# Substitutions in a nanobody against an HD-GYP domain protein

The target was an HD-GYP domain-containing protein from Terrabacteria group bacterium ANGP1, possibly a single domain of it. The site combined a largely hydrophobic helical face, bordered by acidic residues, with the target's N-terminal loop.

Target sequence: MKAVRHHHERYDGMGYPDGLRGEQIPLGARILAVADTFDAMTSERPYRAAMSDEAACAEIERCKGTQFDPEVADAFLRTRKSVSVVA

Starting nanobody (VHH): QVQLQESGGGLVQPGGSLTLSCAASGYTDRILMMGWFRQAPGKENEGVAAISVKYGFTTYADSVKGRFTISRDNAKDTVYLRMNSLKPEDTAIYYCASIAEDPETGEREWYWGQGTQVTVSS

Modelled complex:
Amino acid sequence: MKAVRHHHERYDGMGYPDGLRGEQIPLGARILAVADTFDAMTSERPYRAAMSDEAACAEIERCKGTQFDPEVADAFLRTRKSVSVVA
Amino acid sequence: QVQLQESGGGLVQPGGSLTLSCAASGYTDRILMMGWFRQAPGKENEGVAAISVKYGFTTYADSVKGRFTISRDNAKDTVYLRMNSLKPEDTAIYYCASIAEDPETGEREWYWGQGTQVTVSS
Repeated sequence: MKAVRHHHERYDGMGYPDGLRGEQIPLGARILAVADTFDAMTSERPYRAAMSDEAACAEIERCKGTQFDPEVADAFLRTRKSVSVVA
Repeated sequence: QVQLQESGGGLVQPGGSLTLSCAASGYTDRILMMGWFRQAPGKENEGVAAISVKYGFTTYADSVKGRFTISRDNAKDTVYLRMNSLKPEDTAIYYCASIAEDPETGEREWYWGQGTQVTVSS
């Protein structure tokens, strides 16, 4: 149950609920942190328009080592580099 | 609800290889992550490998990097753990796990298989 509880933890320890940092955060939670953030940024919301994939990836890159596990973020970003954008 | 069924465990010699499979059934279109955890006798449960279902990126515990590979077959709702260069310290019960949204409550919950034993011994 901790992975679901901890998917709002930040890699730098400034998240919640327990303030876990680095490897204290379960692997599943570290994956979800990146995936959830990308989904939130690229999804249309009632109060804001969706960001482009490119802008969302730039934000994830900017937050490596703070919000996100750098290795998990890089693994995600590598998948986006190999994706062909189809209109 | 998601049900997970592991298979492929067994006895293997040090340096050997083994591939575990985990088939998901039930409300599988709400699965967000699948992964493998293990518990050795007298030790805490530890994450081994995980994969994002939607985006396909993976992560590994340091102790298995370069030796283990997680992969997923979207058409079969199945994840695999290919384990190479096995060591006695890899001996554990391996559990498939997923995080999925409960279709009745909308809440994210962990779902676990019953485990499969991997024993690395000569």

Numbering runs sequentially along each chain, without an antibody scheme. Initially, the binder's CDR2 lay against the helices and its CDR3 reached the N-terminal loop. All structures were computed, and every effect reflects a prediction model's assessment of the interface, not a measurement.

## 1. R to I at position 108

The binder's R108, in CDR3, rested against target V4 and formed a salt bridge with D36. The predicted effect of isoleucine was strongly unfavorable, and the starting nanobody remained the working design.

No reliable pose emerged. Isoleucine has neither arginine's reach nor its charge, so losing the pairing with D36 was a plausible cause.

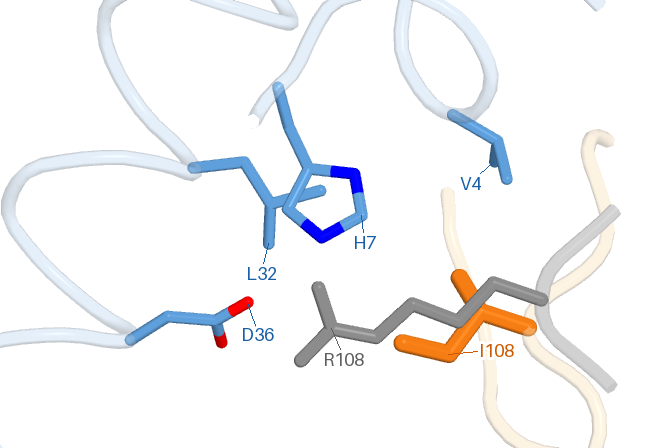
R to I at position 108 beside target V4 and D36, with the old side chain gray, the new one orange and target residues blue. In every panel, a dashed line is a polar contact in that particular model; some don't hold up in repeat predictions, and the text doesn't count them.

## 2. F to W at position 57

The binder's F57, in CDR2, nestled among target I31, V34, A35, V72, A75 and F76. With tryptophan, predicted binding got much worse, and the substitution was dropped.

The model could not place this variant confidently. The hydrophobic pocket probably had too little room for the larger ring system.

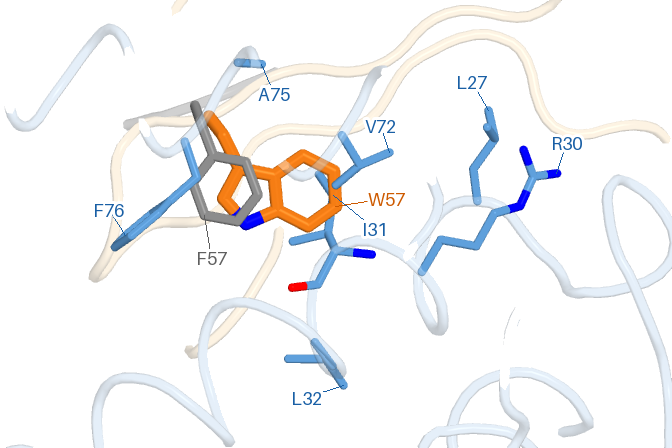
F to W at position 57, overlaid on the earlier pose, near target I31, V72, A75 and F76.

## 3. T to A at position 58, E to Y at position 109

The binder's T58 grazed target I31 and A75, while E109 had no steady partner. The computed binding outlook was positive, and this became the working design.

A58 remained marginal, but Y109 lay against target M1 and K2. Binder E107 gained a salt bridge with K2, and binder R108 and W110 gained backbone hydrogen bonds with A3 and M1, respectively. The ring may have settled CDR3 along the N-terminal loop, although neither substitution was tested alone.

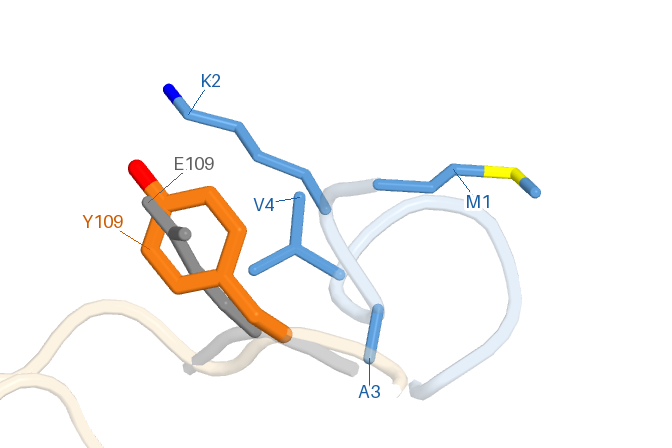
E to Y at position 109 beside target M1, K2, A3 and V4.

## 4. M to V at position 33

The binder's M33, in CDR1, touched target G28 and L32. The valine variant was predicted to outperform the working design and replaced it.

V33 contacted target I31 and L32, while binder I99 picked up G28. A shorter, branched side chain seemingly let the helix fit more snugly between CDR1 and CDR3.

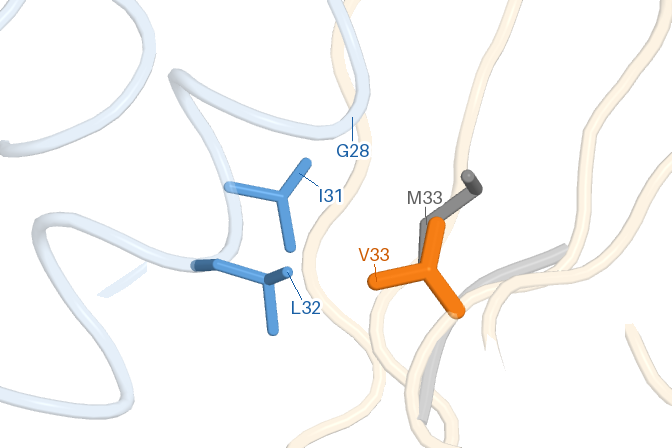
M to V at position 33 beside target G28, I31 and L32.

## 5. I to F at position 99

The binder's I99, in CDR3, sat against target A3, G28 and L32. Phenylalanine was unfavorable in the prediction and was not kept.

F99 retained A3 and L32 but lost G28, and binder Y109 left target M1. The rigid ring probably fitted poorly where the loop met the helix.

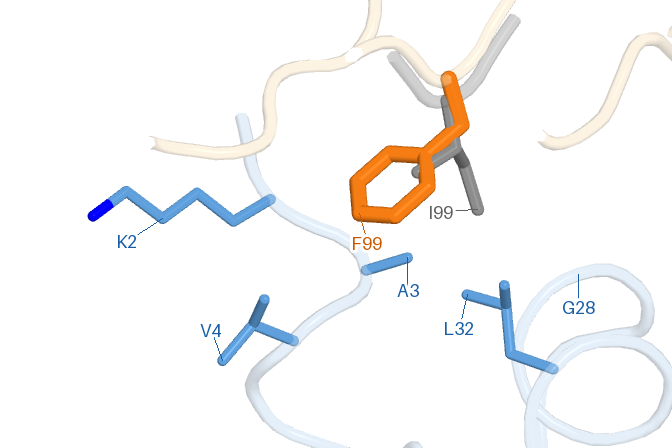
I to F at position 99 beside target A3, G28 and L32.

## 6. T to I at position 59

The binder's T59, in CDR2, contacted target L27, I31 and V72. Modelled binding got worse with isoleucine, so threonine stayed.

I59 kept those neighbors and added target R30, but binder A50 lost L27. Even on a hydrophobic surface, extra bulk may have displaced adjacent packing.

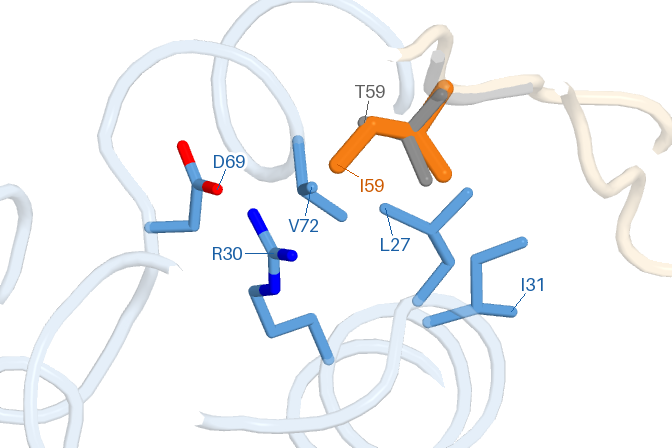
T to I at position 59 beside target L27, R30, I31 and V72.

## 7. S to H at position 52

The binder's S52, in CDR2, only brushed target I31. The predicted outlook for histidine was neutral, leaving the working design unchanged.

H52 packed against target I31 and A35, while binder V33 lost I31 and binder A50 lost L27. The gains and losses apparently canceled.

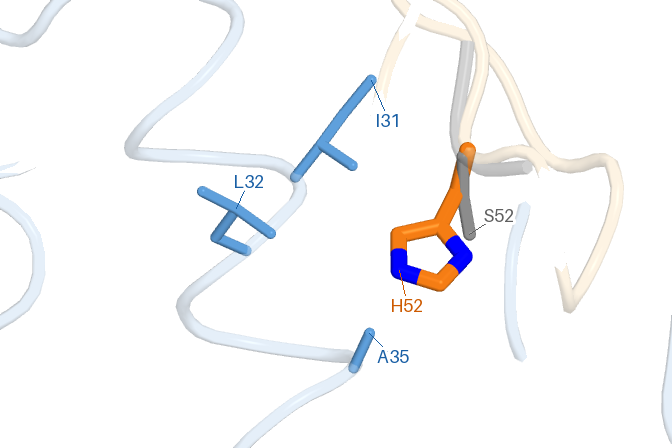
S to H at position 52 beside target I31, L32 and A35.

## 8. T to I at position 105

The binder's T105, in CDR3, made no lasting contact with the target. The isoleucine variant outperformed the working design in predicted binding and was carried forward.

I105 had no steady partner either, so direct contacts did not explain the gain. An effect on loop shape was conceivable.

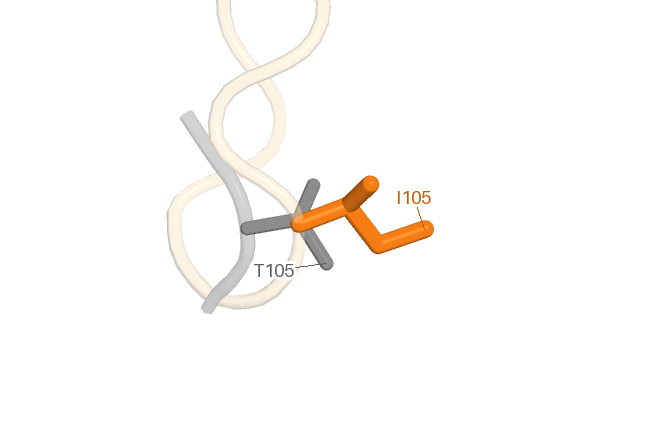
T to I at position 105, with no target residue close enough to draw.

## 9. S to H at position 52

This substitution was repeated with I105 present, where binder S52 still just grazed target I31. The computed effect was unfavorable, and serine was retained.

H52 again reached target I31 and A35 at the expense of the same binder V33 and A50 contacts. CDR3 also shifted: I99 exchanged target V4 for A3, E107 paired with K2, and R108 gained a backbone hydrogen bond with A3. Histidine's trade-off seemed to depend on the surrounding sequence.

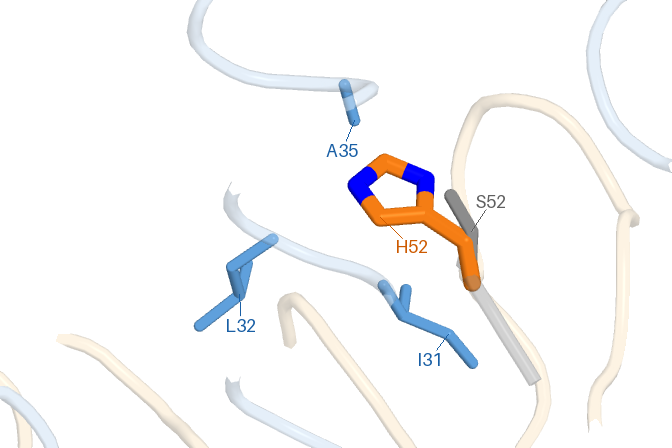
S to H at position 52 near target I31, L32 and A35.

## 10. D to L at position 102

The binder's D102, in CDR3, had no consistent target partner. With leucine, predicted binding stayed about where it was, and the substitution was not adopted.

L102 also stayed clear of the target, which probably explained why removing the charge mattered little.

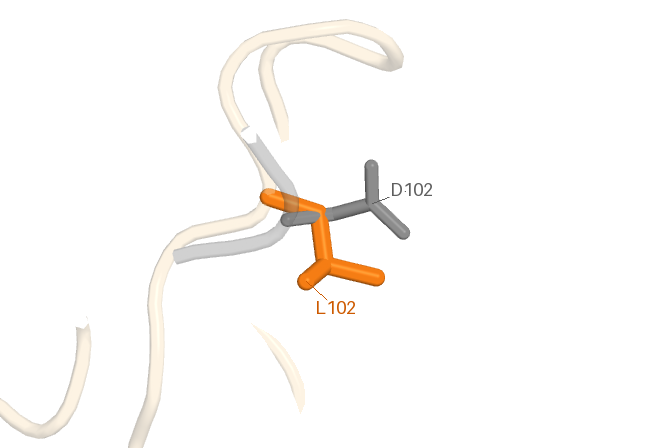
D to L at position 102, with no target residue within drawing range.

## 11. S to N at position 52, I to E at position 99

The binder's S52 skimmed target I31, and I99 now lay against V4, G28 and L32. The modelled binding outlook was negative, and both substitutions were discarded.

N52 packed against I31, while E99 touched only A3. Binder L32 and V33 lost target L32 and I31, respectively, and gains elsewhere, including binder Y55 reaching target R80, did not compensate. A carboxylate among hydrophobic residues was a likely liability, though asparagine may have contributed.

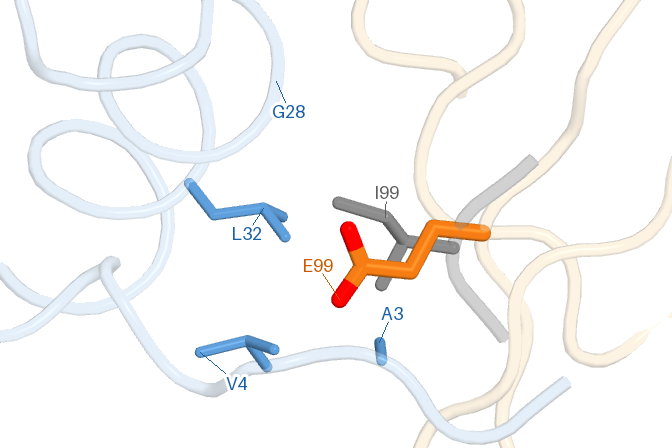
I to E at position 99 beside target A3, V4, G28 and L32.

## 12. S to H at position 52, W to Q at position 110

The binder's S52 lightly touched target I31, while W110 rested on V4 and shared a backbone hydrogen bond with K2. Predicted binding paralleled that of the working design, which stayed in place.

H52 contacted I31 and A35, and Q110 moved to M1, packing against it and hydrogen bonding to its backbone. Binder V33 lost I31 and I99 lost G28, but binder D62 moved away from the like-charged target E71. These shifts may have balanced out.

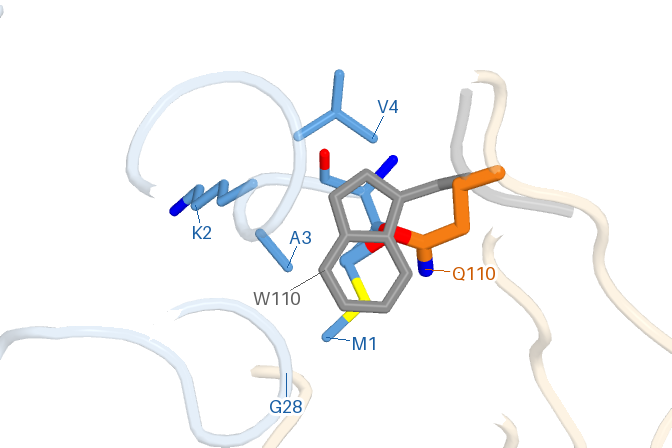
W to Q at position 110 beside target M1, K2, A3 and V4.

## 13. K to Y at position 54, G to Q at position 56, Y to Q at position 109

The binder's K54 formed a salt bridge with target D39, G56 grazed T79, and Y109 covered M1, K2 and A3. The combination was predicted to be highly unfavorable and was set aside.

Q56 remained peripheral, and neither Y54 nor Q109 found a steady partner. Binder R108 and W110 lost their backbone hydrogen bonds to the target, and W110 left V4. Weakening both the CDR2 and CDR3 anchors probably accounted for the drop.

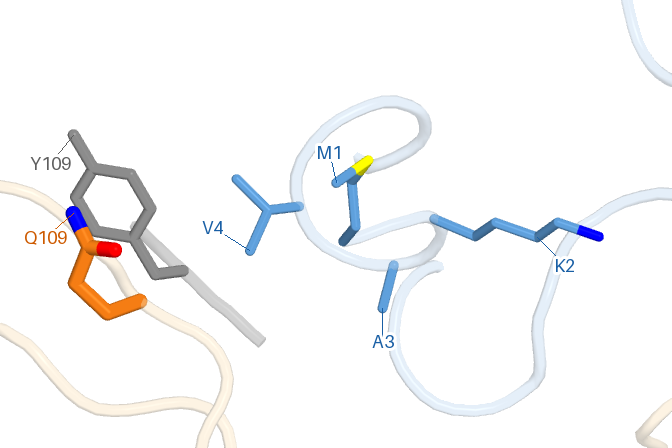
Y to Q at position 109 beside target M1, K2, A3 and V4.

## 14. S to G at position 52, Y to E at position 55, R to D at position 108

The binder's S52 brushed target I31. Y55 lay against A35, F38, D39 and F76 and hydrogen bonded to D39, while R108 held V4 and D36. Computed binding got far worse, and nothing was kept.

No dependable pose was found. The new acids would have faced target D39 and D36, suggesting repulsion, but glycine could also have been responsible.

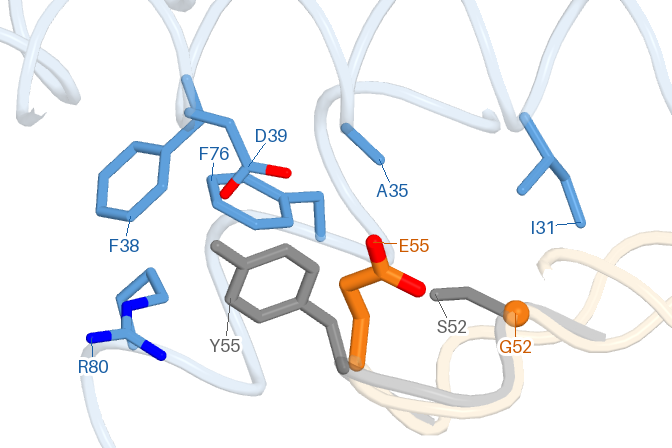
Y to E at position 55 and S to G at position 52, overlaid on the earlier pose, near target I31, F38, D39 and F76.

## 15. L to D at position 32, V to T at position 53, W to Y at position 110

The binder's L32 touched the target's L32, V53 had no steady partner, and W110 engaged target K2 and V4. The predicted outlook was positive, making this the working design.

Y110 preserved the backbone hydrogen bond with K2 and the packing on V4. D32 only grazed target L32, which binder R108 now contacted, and T53 remained free. Binder D62 also moved away from target E71. Repacking and reduced repulsion may have helped, but no single substitution could be credited.

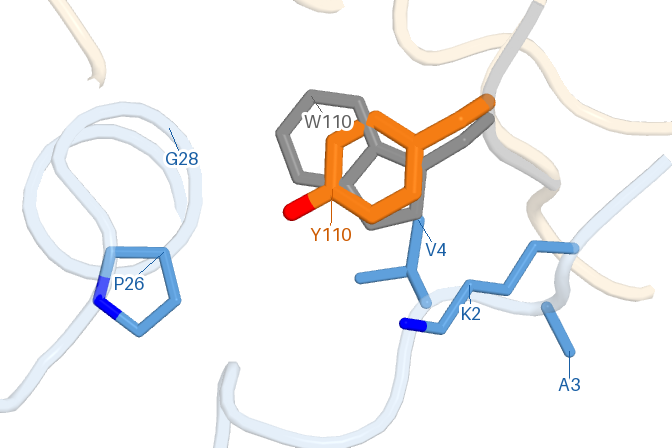
W to Y at position 110 beside target K2, A3, V4 and G28.

## 16. S to G at position 52

The binder's S52 made only glancing contact with target I31. The glycine variant fell far short of the working design in predicted binding and was dropped.

Its placement was uncertain, and so slight a contact could hardly explain the loss. Since histidine had been better tolerated, glycine's flexibility may have unsettled CDR2.

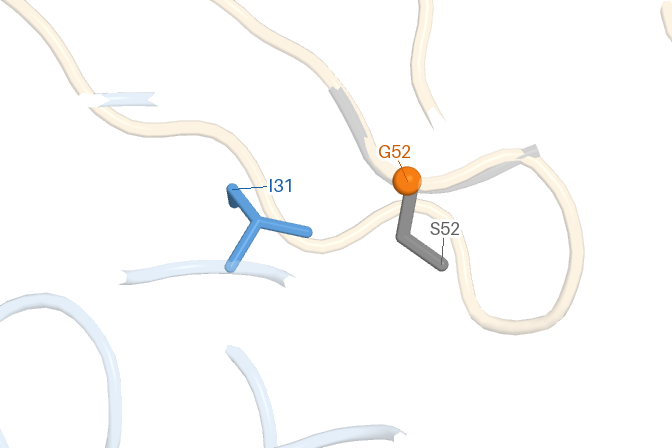
S to G at position 52, overlaid on the earlier pose, beside target I31.

## 17. F to W at position 57, Y to D at position 109, Y to H at position 111

The binder's F57 filled the helical pocket, Y109 lay along target M1 to A3, and Y111 touched M1. The modelled effect was strongly unfavorable, so the working design stood.

No convincing pose resulted. Tryptophan alone had done similar damage in design 2 and may have sufficed here, leaving the other substitutions' effects unresolved.

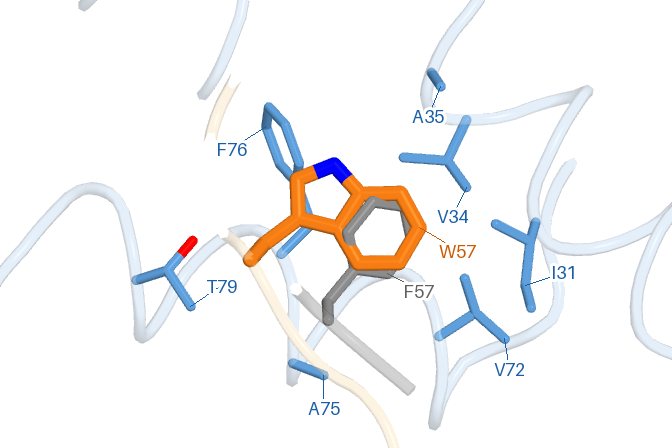
F to W at position 57 among target I31, V34, A35, V72, A75 and F76.

## 18. A to I at position 50, K to R at position 54, Y to F at position 111

The binder's A50 touched target L27, K54 paired with D39, and Y111 rested on M1. Predicted binding got much worse, and none was carried forward.

I50 contacted L27 and I31, R54 kept the salt bridge, and F111 lost M1. Crowding at position 50 or a looser CDR3 were possible causes, though these contacts hardly explained so large a decline.

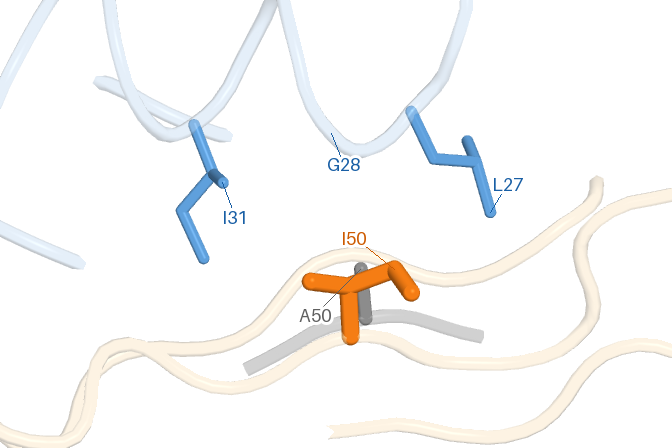
A to I at position 50 beside target L27, G28 and I31.

## 19. K to S at position 54, Y to G at position 55, I to V at position 99

The binder's K54 and Y55 both engaged target D39, with Y55 also covering A35, F38 and F76. I99 contacted V4, G28 and L32. The computed outlook was sharply negative, and the variant was discarded.

The model settled on no trustworthy pose. Removing both partners of D39 along with an aromatic ring was the likeliest cause, though valine's share was unknown.

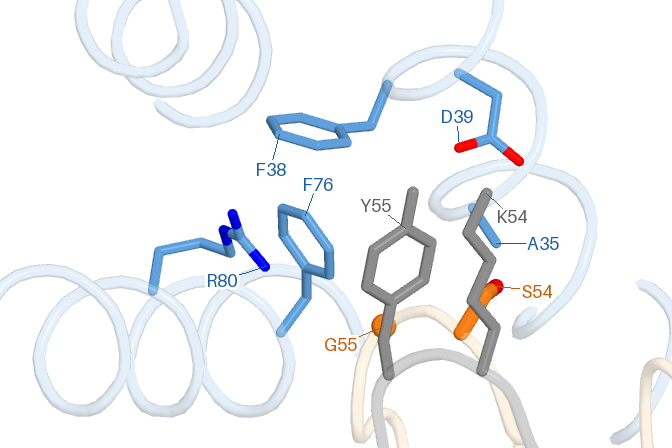
Y to G at position 55 and K to S at position 54, overlaid on the earlier pose, near target A35, F38, D39 and F76.

## The resulting design and the target's preferences

Design 15 was the best overall, with a confidently modelled interface and predicted binding far better than at the start. It carried D32, V33, T53, A58, I105, Y109 and Y110.

Final sequence: QVQLQESGGGLVQPGGSLTLSCAASGYTDRIDVMGWFRQAPGKENEGVAAISTKYGFATYADSVKGRFTISRDNAKDTVYLRMNSLKPEDTAIYYCASIAEDPEIGERYYYWGQGTQVTVSS

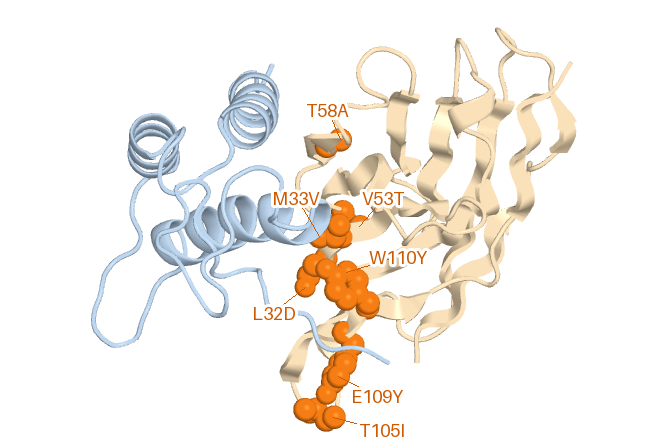
The final complex, with the target pale blue, the binder pale orange and side chains differing from the start as orange spheres.

On the target's helical face, the predictions favored close hydrophobic fit: phenylalanine at binder position 57, valine at 33, isoleucine at 99, and small residues at 50 and 59. Serine remained the safest choice at 52.

The target's acidic edge was best met by binder R108 at D36 and by K54 and Y55 at D39, while framework K65 paired with E71. Along the target's N-terminal loop, the favored design laid tyrosines at 109 to 111 and made backbone hydrogen bonds through R108 and Y110. Support for positions 50, 54, 55 and 109 to 111 came only from combined substitutions, and K65 was never varied.

The predictions argued against extra bulk at binder positions 57, 59 and 99, glycine at 52, and losing arginine at 108. Less directly, they discouraged acids at 99 or facing target D36 and D39. Added contacts often displaced existing ones, so a larger side chain was no guarantee of better predicted binding.